A tryptophan on a loop of adenosylcobinamide kinase from Bacillales is the landmark of this binding site, with neighbouring helices of a 93-residue minibinder gathered around it. Every structure and outcome here comes from computation, and none from measurement.

Target sequence: MANGQLIFVSGGVRSGKSAWAERRIRESAGSRKVYLASGQAHDPEMVKRINRHQEDRDGQGWVTIEQPLHLEKALPYIERGDAVLWDCATTWLANELYEGWENGAPCADQPGCMETKWAALQNTIQNLQSRTKLLVIVSNEVLDDFIRDETYQRWLGRIHCWIASQAGEAYEMENGMAQKRK

Starting binder: NDDVEDDKDEDFDQIFINLYLAIKEYRKRASNEEAVKLFLEMLAAARKAVETGDEKYLNKILRLLAENGLAKRELVRRLRKVFEAVKERKRQQ

The two are predicted to dock like this:
Amino acid sequence: MANGQLIFVSGGVRSGKSAWAERRIRESAGSRKVYLASGQAHDPEMVKRINRHQEDRDGQGWVTIEQPLHLEKALPYIERGDAVLWDCATTWLANELYEGWENGAPCADQPGCMETKWAALQNTIQNLQSRTKLLVIVSNEVLDDFIRDETYQRWLGRIHCWIASQAGEAYEMENGMAQKRK
Amino acid sequence: NDDVEDDKDEDFDQIFINLYLAIKEYRKRASNEEAVKLFLEMLAAARKAVETGDEKYLNKILRLLAENGLAKRELVRRLRKVFEAVKERKRQQ
Repeated sequence: MANGQLIFVSGGVRSGKSAWAERRIRESAGSRKVYLASGQAHDPEMVKRINRHQEDRDGQGWVTIEQPLHLEKALPYIERGDAVLWDCATTWLANELYEGWENGAPCADQPGCMETKWAALQNTIQNLQSRTKLLVIVSNEVLDDFIRDETYQRWLGRIHCWIASQAGEAYEMENGMAQKRK
Repeated sequence: NDDVEDDKDEDFDQIFINLYLAIKEYRKRASNEEAVKLFLEMLAAARKAVETGDEKYLNKILRLLAENGLAKRELVRRLRKVFEAVKERKRQQ
């Protein structure tokens, strides 16, 4: 309670996790609402769509920050007492792990690269916790049947475990229903 | 609807990673420029597939993979599974 709350919400496709997270942010009375988007870093058309989505959220009383890569660069735009929704850790991992793919040198193939990005993420989350009234982190449950990349799966597991360890509350969403796990 | 947009991002992420694994293999025998060109073409089709649920876009991806010797059975199976999830979401809207 001395700093902000951290809530971790995970779930599969169509689980209701984003709507639940948004509602939890809206319930944080008196706070500026911030949507921190990791949107698609590797598809220029998806960047256009994210910008359009940002405009819609601004019209609903949200400040939208788009930061597909290098999440720490969003920190100067976060004010003390904000309620922040970070959407989402799964897309962040896809963006960062494959940064450099255009040059044939994605982070995934460079020794030590992802460890550096991981350390930066941990520091960023800790700074967000110290600044915000509420931080809600959304992530996805990725089934083996959809992705069989050992590196991606290993990092996702590490990230989820660590975020859950830092969170005061953790939820798994299923069919629009939240199951508290912590 | 925020859940609809999150589902599309998740679907696209899954397709992206699967296709990149194929591109990683392709890169062993093609120039980086050729690999990037193929990947971007498949990603454009993937975006359309996720947005529309229209099987013709999955079929385009599968053709591009096959034409370049990248249509491994497990990859095709995973792509089909992601696409079936996309179609199911469209039916429920």

Edits always name binder residues. Each variant is compared with the working design, the best so far, and its edits carry forward only where stated.

Problem: In binder helix 1, D3 touches target G16, and F16 rests against target H42 and Y98. D3N with F16T would impair predicted recognition. True?

Solution: True, and severely. The variant cannot be placed on the target with confidence. Losing the aromatic packing is a plausible cause, though D3N may contribute.

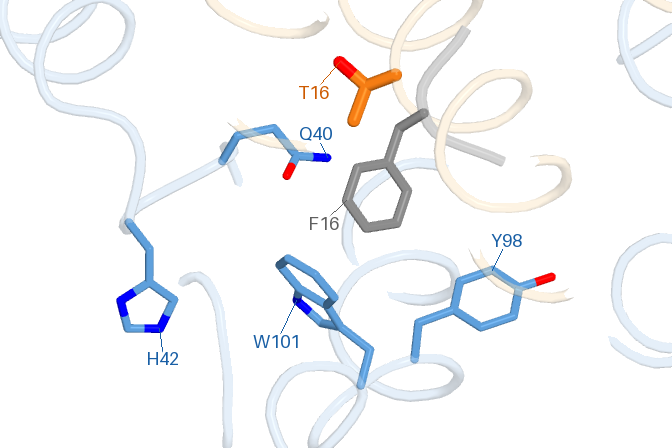
F16T near target H42, Y98 and W101, with the old side chain gray, the new one orange and target residues blue. Here and below, any dashes link polar atoms that lie close in one sampled model; the text follows the consensus of the predictions, so the two can differ.

Problem: Binder D9 grazes target Q40 and T91, while E10 salt-bridges target K17 and touches N140. If I introduce D9N and E10F, does predicted binding go down?

Solution: No, it rises sharply, and both edits stay. N9 hydrogen-bonds to target Q40, and F10 nestles among target V13, T90, N140 and V142. That partly nonpolar pocket probably suits a ring better than a carboxylate, but neither edit is tested alone.

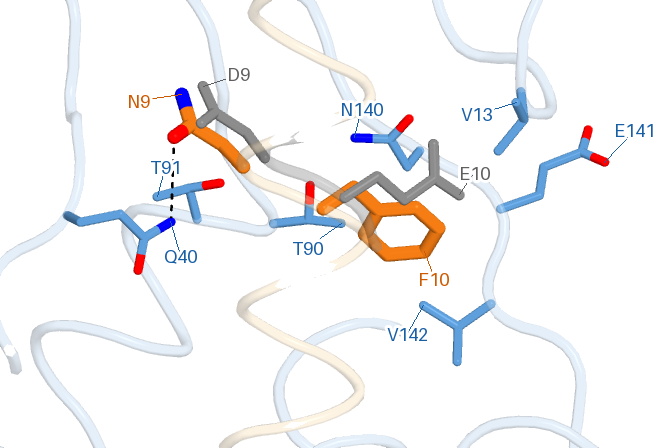
E10F and D9N among target V13, Q40, T90, N140 and V142.

Problem: Binder Q14 lies against target F146 and I147. Does the Q14L variant retain less predicted affinity than the working design?

Solution: No, it holds more, and the edit is kept. Leucine meets the same hydrophobic residues, presumably without the cost of burying a polar amide.

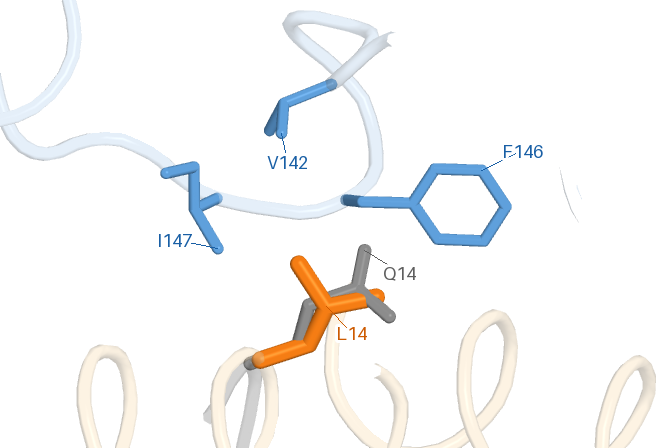
Q14L beside target V142, F146 and I147.

Problem: Binder D6 hydrogen-bonds to target S18 near the acidic D87, and R78, in helix 4, lies along target D145 through R148. D6K with R78I would impair modelled recognition. True?

Solution: Not true; it stays about level. K6 salt-bridges target E22 and D87, and I78 touches target F146 and R148. Like-charge pairings disappear, but binder D3 loses backbone hydrogen bonds, perhaps cancelling the benefit.

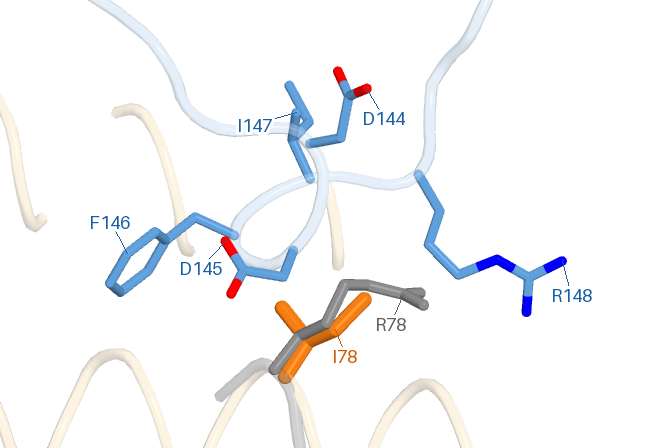
R78I along target D144 through R148.

Problem: Binder L14 and R78 both contact target F146 and I147. If I introduce L14Q and R78K, does computed binding fall?

Solution: Yes, steeply. Both new side chains only brush the target. Undoing the helpful leucine likely explains some of the loss, and the shorter lysine may add to it.

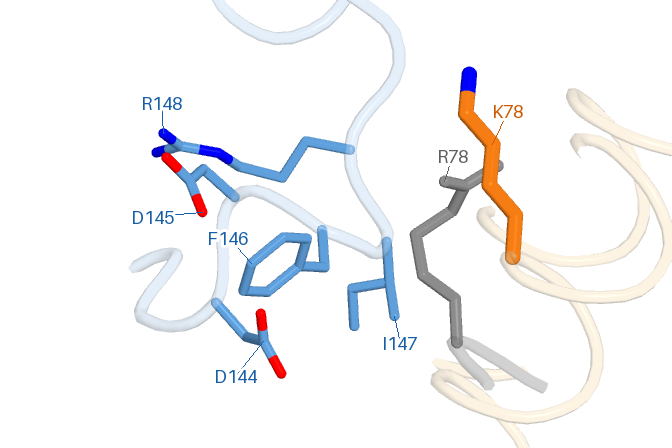
R78K near target F146, I147 and R148.

Problem: Binder D2 scarcely reaches target S18. Is the D2P variant expected to retain less affinity?

Solution: No, about the same. Proline settles against target S18, A19 and E22, but hydrogen bonds lost elsewhere may offset that packing.

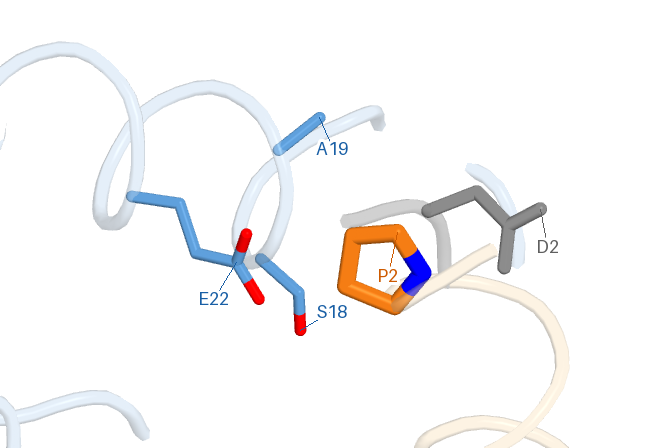
D2P beside target S18, A19 and E22.

Problem: Binder Q92 leans on target R14 and hydrogen-bonds to it. Q92S would impair predicted recognition. True?

Solution: Not true; it remains roughly steady. Serine hardly reaches R14, suggesting that this contact near the binder's end contributes little.

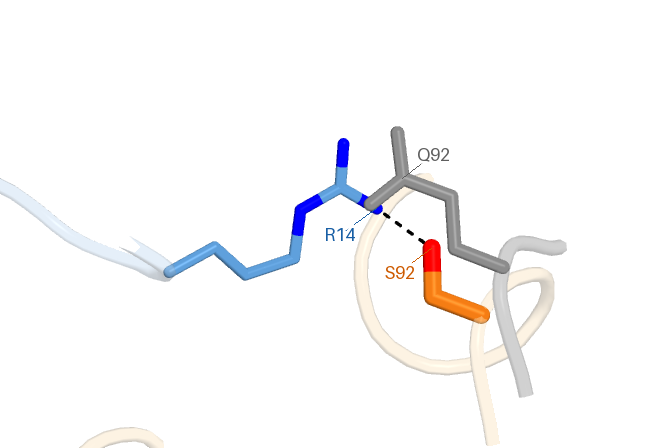
Q92S next to target R14.

Problem: Binder K24 salt-bridges target D109, N32 hydrogen-bonds to the backbone of target E102, and R78 lines the target's F146 loop. If I introduce K24R, N32L and R78M, does modelled binding drop?

Solution: No, it holds about steady. R24 keeps the salt bridge, L32 touches target N103 and G104, and M78 stays on the loop, apparently trading contacts for comparable ones.

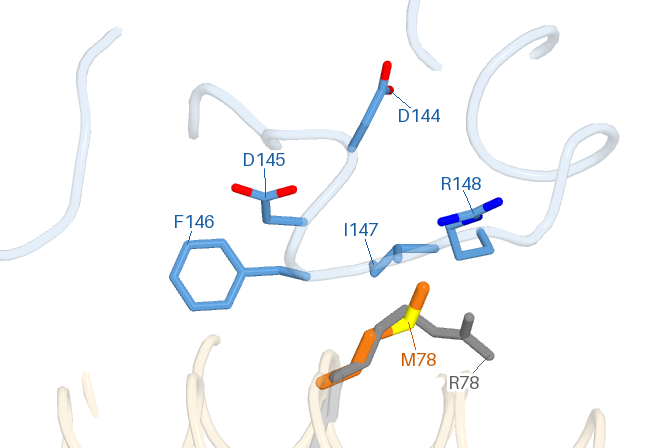
R78M near target D145, F146 and R148.

Problem: Binder F12 contacts target Q40 and D43, and L14 covers target F146 and I147. Does the variant with F12D and L14R retain less computed affinity?

Solution: Yes, far less. D12 keeps only Q40, while the new arginine brings charge against the hydrophobic pair. Either that mismatch or placing an acid near target D43 could be costly.

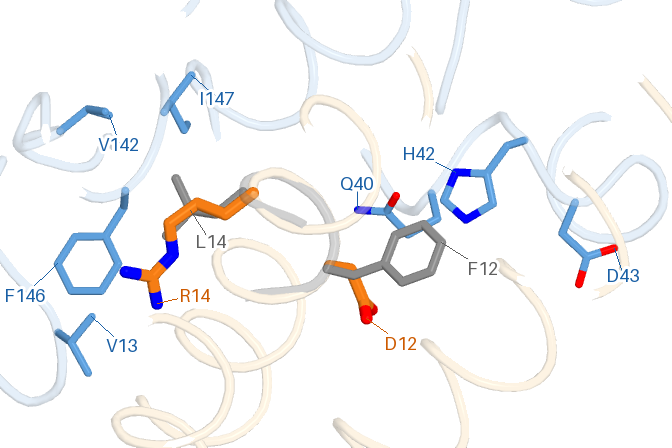
L14R and F12D with target Q40, D43, F146 and I147.

Problem: Binder D11 makes only glancing contact with target V13. D11L would impair predicted recognition. True?

Solution: Not true; it improves, and L11 joins the working design. Leucine also just skims V13, so its own contacts don't explain the gain. New packing elsewhere, including binder A85 on target F146, hints at a shift in seating.

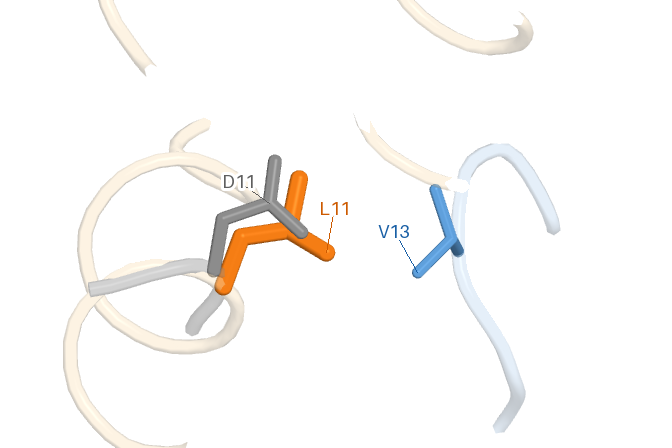
D11L beside target V13.

Problem: Binder V4 touches target E22 and Y35, N9 hydrogen-bonds to target Q40, and D13 to target Q40 and T91. If I introduce V4D, N9D and D13N, does predicted binding go down?

Solution: Yes, it drops. D4 has no stable partner, D9 keeps only a backbone hydrogen bond, and N13 preserves its hydrogen bonds but stops packing against T91. The blame cannot be apportioned.

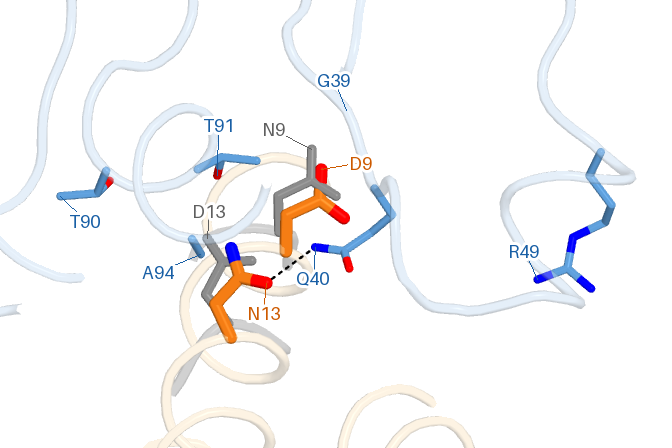
D13N and N9D near target Q40, T91 and A94.

Problem: Binder F12 touches target Q40 and D43, I17 sits among target Y98, I147, D149 and Y152, and N18 hydrogen-bonds to the backbone of target F146. Do F12T, I17M and N18F leave less modelled affinity?

Solution: Yes, much less. T12 loses D43, M17 keeps most of its neighbours, and F18 rests on F146 and I147 but cannot supply the hydrogen bond. The added bulk may be poor compensation.

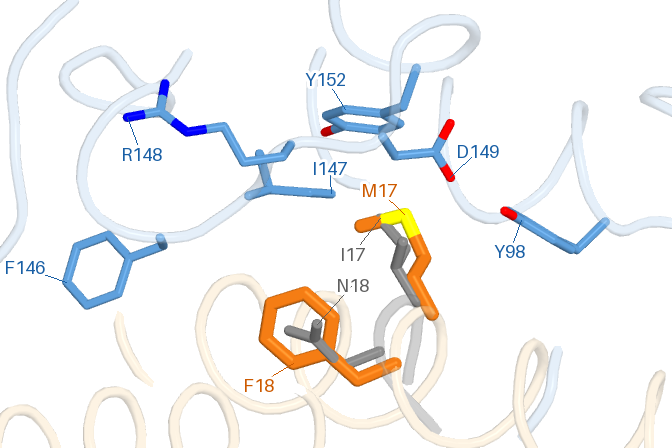
I17M and N18F among target Y98, F146, I147 and Y152.

Problem: Binder D3 now only grazes target Y35, while F39, in helix 2, meets the landmark tryptophan, target W101. D3A with F39W would impair computed recognition. True?

Solution: True, it suffers. A3 makes no lasting contact. W39 still meets W101, but binder F16 no longer does, so the larger ring may crowd this cluster.

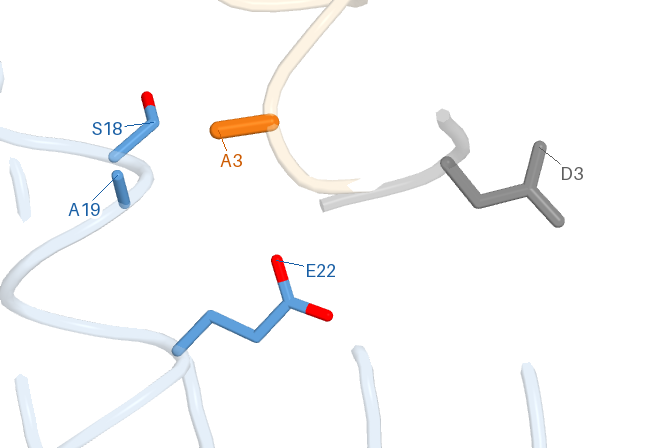
D3A near target S18, A19 and E22, with the old binder overlaid on the new pose.

Problem: Binder L14 sits against target F146 and I147. If I introduce L14K alone, does predicted binding fall?

Solution: Yes, heavily. Lysine actually reaches further, touching target V142 and hydrogen-bonding to target Y152. Those contacts probably cannot repay the cost of stripping water from its charge.

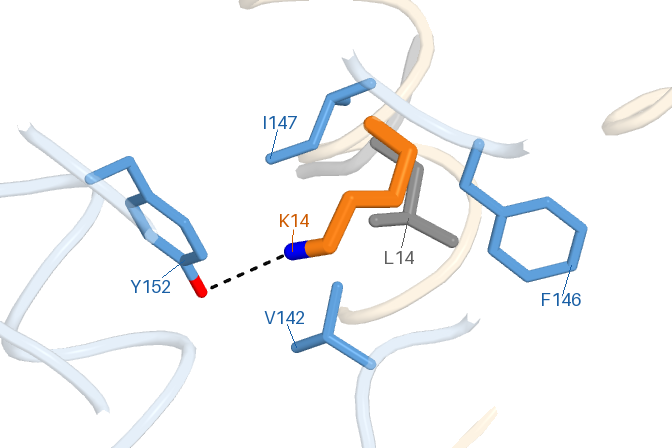
L14K among target V142, F146, I147 and Y152.

Problem: Binder V4 rests on target E22 and Y35. Does the V4N variant retain less predicted affinity?

Solution: No, roughly the same. Asparagine makes no consistent contact, so the valine's packing seems dispensable.

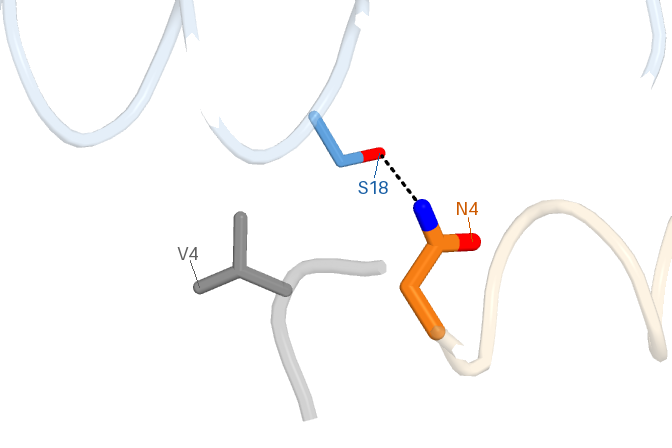
V4N near target S18, with the old binder overlaid on the new pose.

Problem: Binder D2 has no regular partner, F39 touches target W101, and R89 skims target R14. D2P, F39M and R89V would impair modelled recognition. True?

Solution: Not true; it improves, and all three carry forward. P2 lies against target S18, A19 and E22, M39 keeps W101, and V89 reaches target V13. Proline alone made little difference earlier, so the gain may depend on its companions or the changed background.

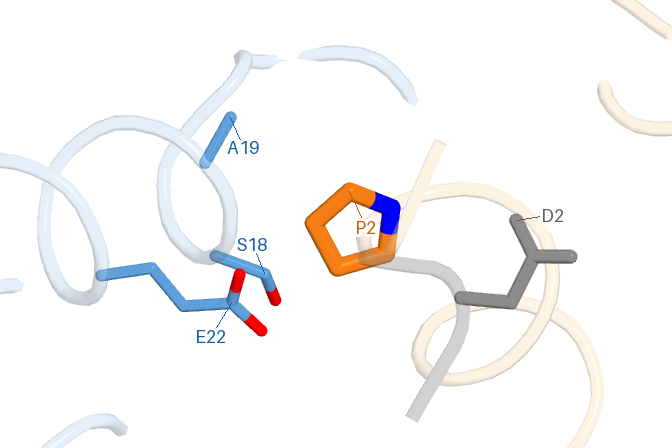
D2P with target S18, A19 and E22.

Problem: Binder D6 hydrogen-bonds to target S18 near D87, E51 salt-bridges target R49, and binder K56 has no stable target contact. If I introduce D6S, E51R and K56R, does computed binding go down?

Solution: No, it stays about even. S6 hydrogen-bonds to both S18 and D87, while neither arginine engages the target. Relief from repulsion may balance the lost salt bridge.

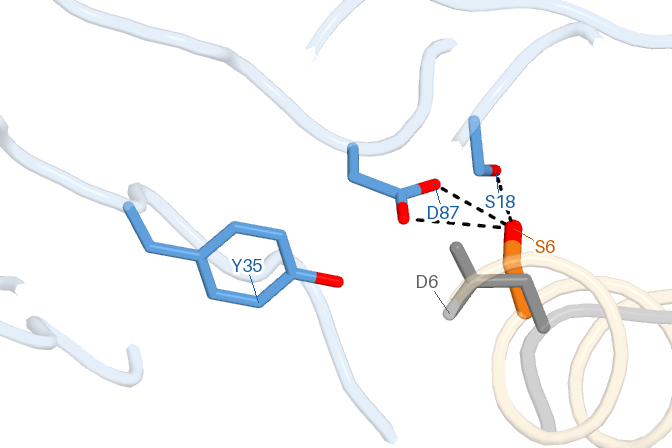
D6S near target S18, Y35 and D87.

The best design overall carries D2P, D9N, E10F, D11L, Q14L, F39M and R89V. It is predicted to bind far better than the start, with a confidently modelled interface.

Final binder: NPDVEDDKNFLFDLIFINLYLAIKEYRKRASNEEAVKLMLEMLAAARKAVETGDEKYLNKILRLLAENGLAKRELVRRLRKVFEAVKEVKRQQ

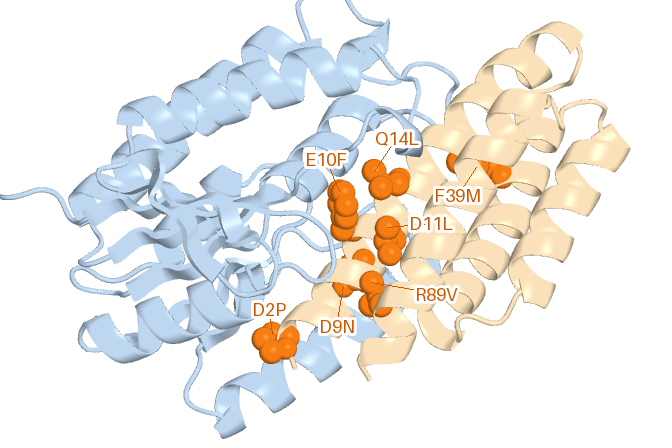
The final complex, with the target pale blue, the binder pale orange and side chains that differ from the start as orange spheres.

The predictions favor a binder whose first helix presents a largely hydrophobic face. The clearest preferences are leucine at 14, against target F146 and I147, and leucine over aspartate at 11. With support only from combined edits, they also favor phenylalanine at 10 beside target V13 and V142, aromatic rings at 12 and 16, methionine at 39 on target W101, and valine at 89.

Around that core, the favored design keeps polar partners: binder N9 and D13 by target Q40, and binder N18 on the target's F146 backbone. Binder positions 4, 6 and 92 appear tolerant. Above all, the predictions argue against charged or polar side chains at 14, and more tentatively against tryptophan at 39 or trading the hydrogen bond at 18 for bulk.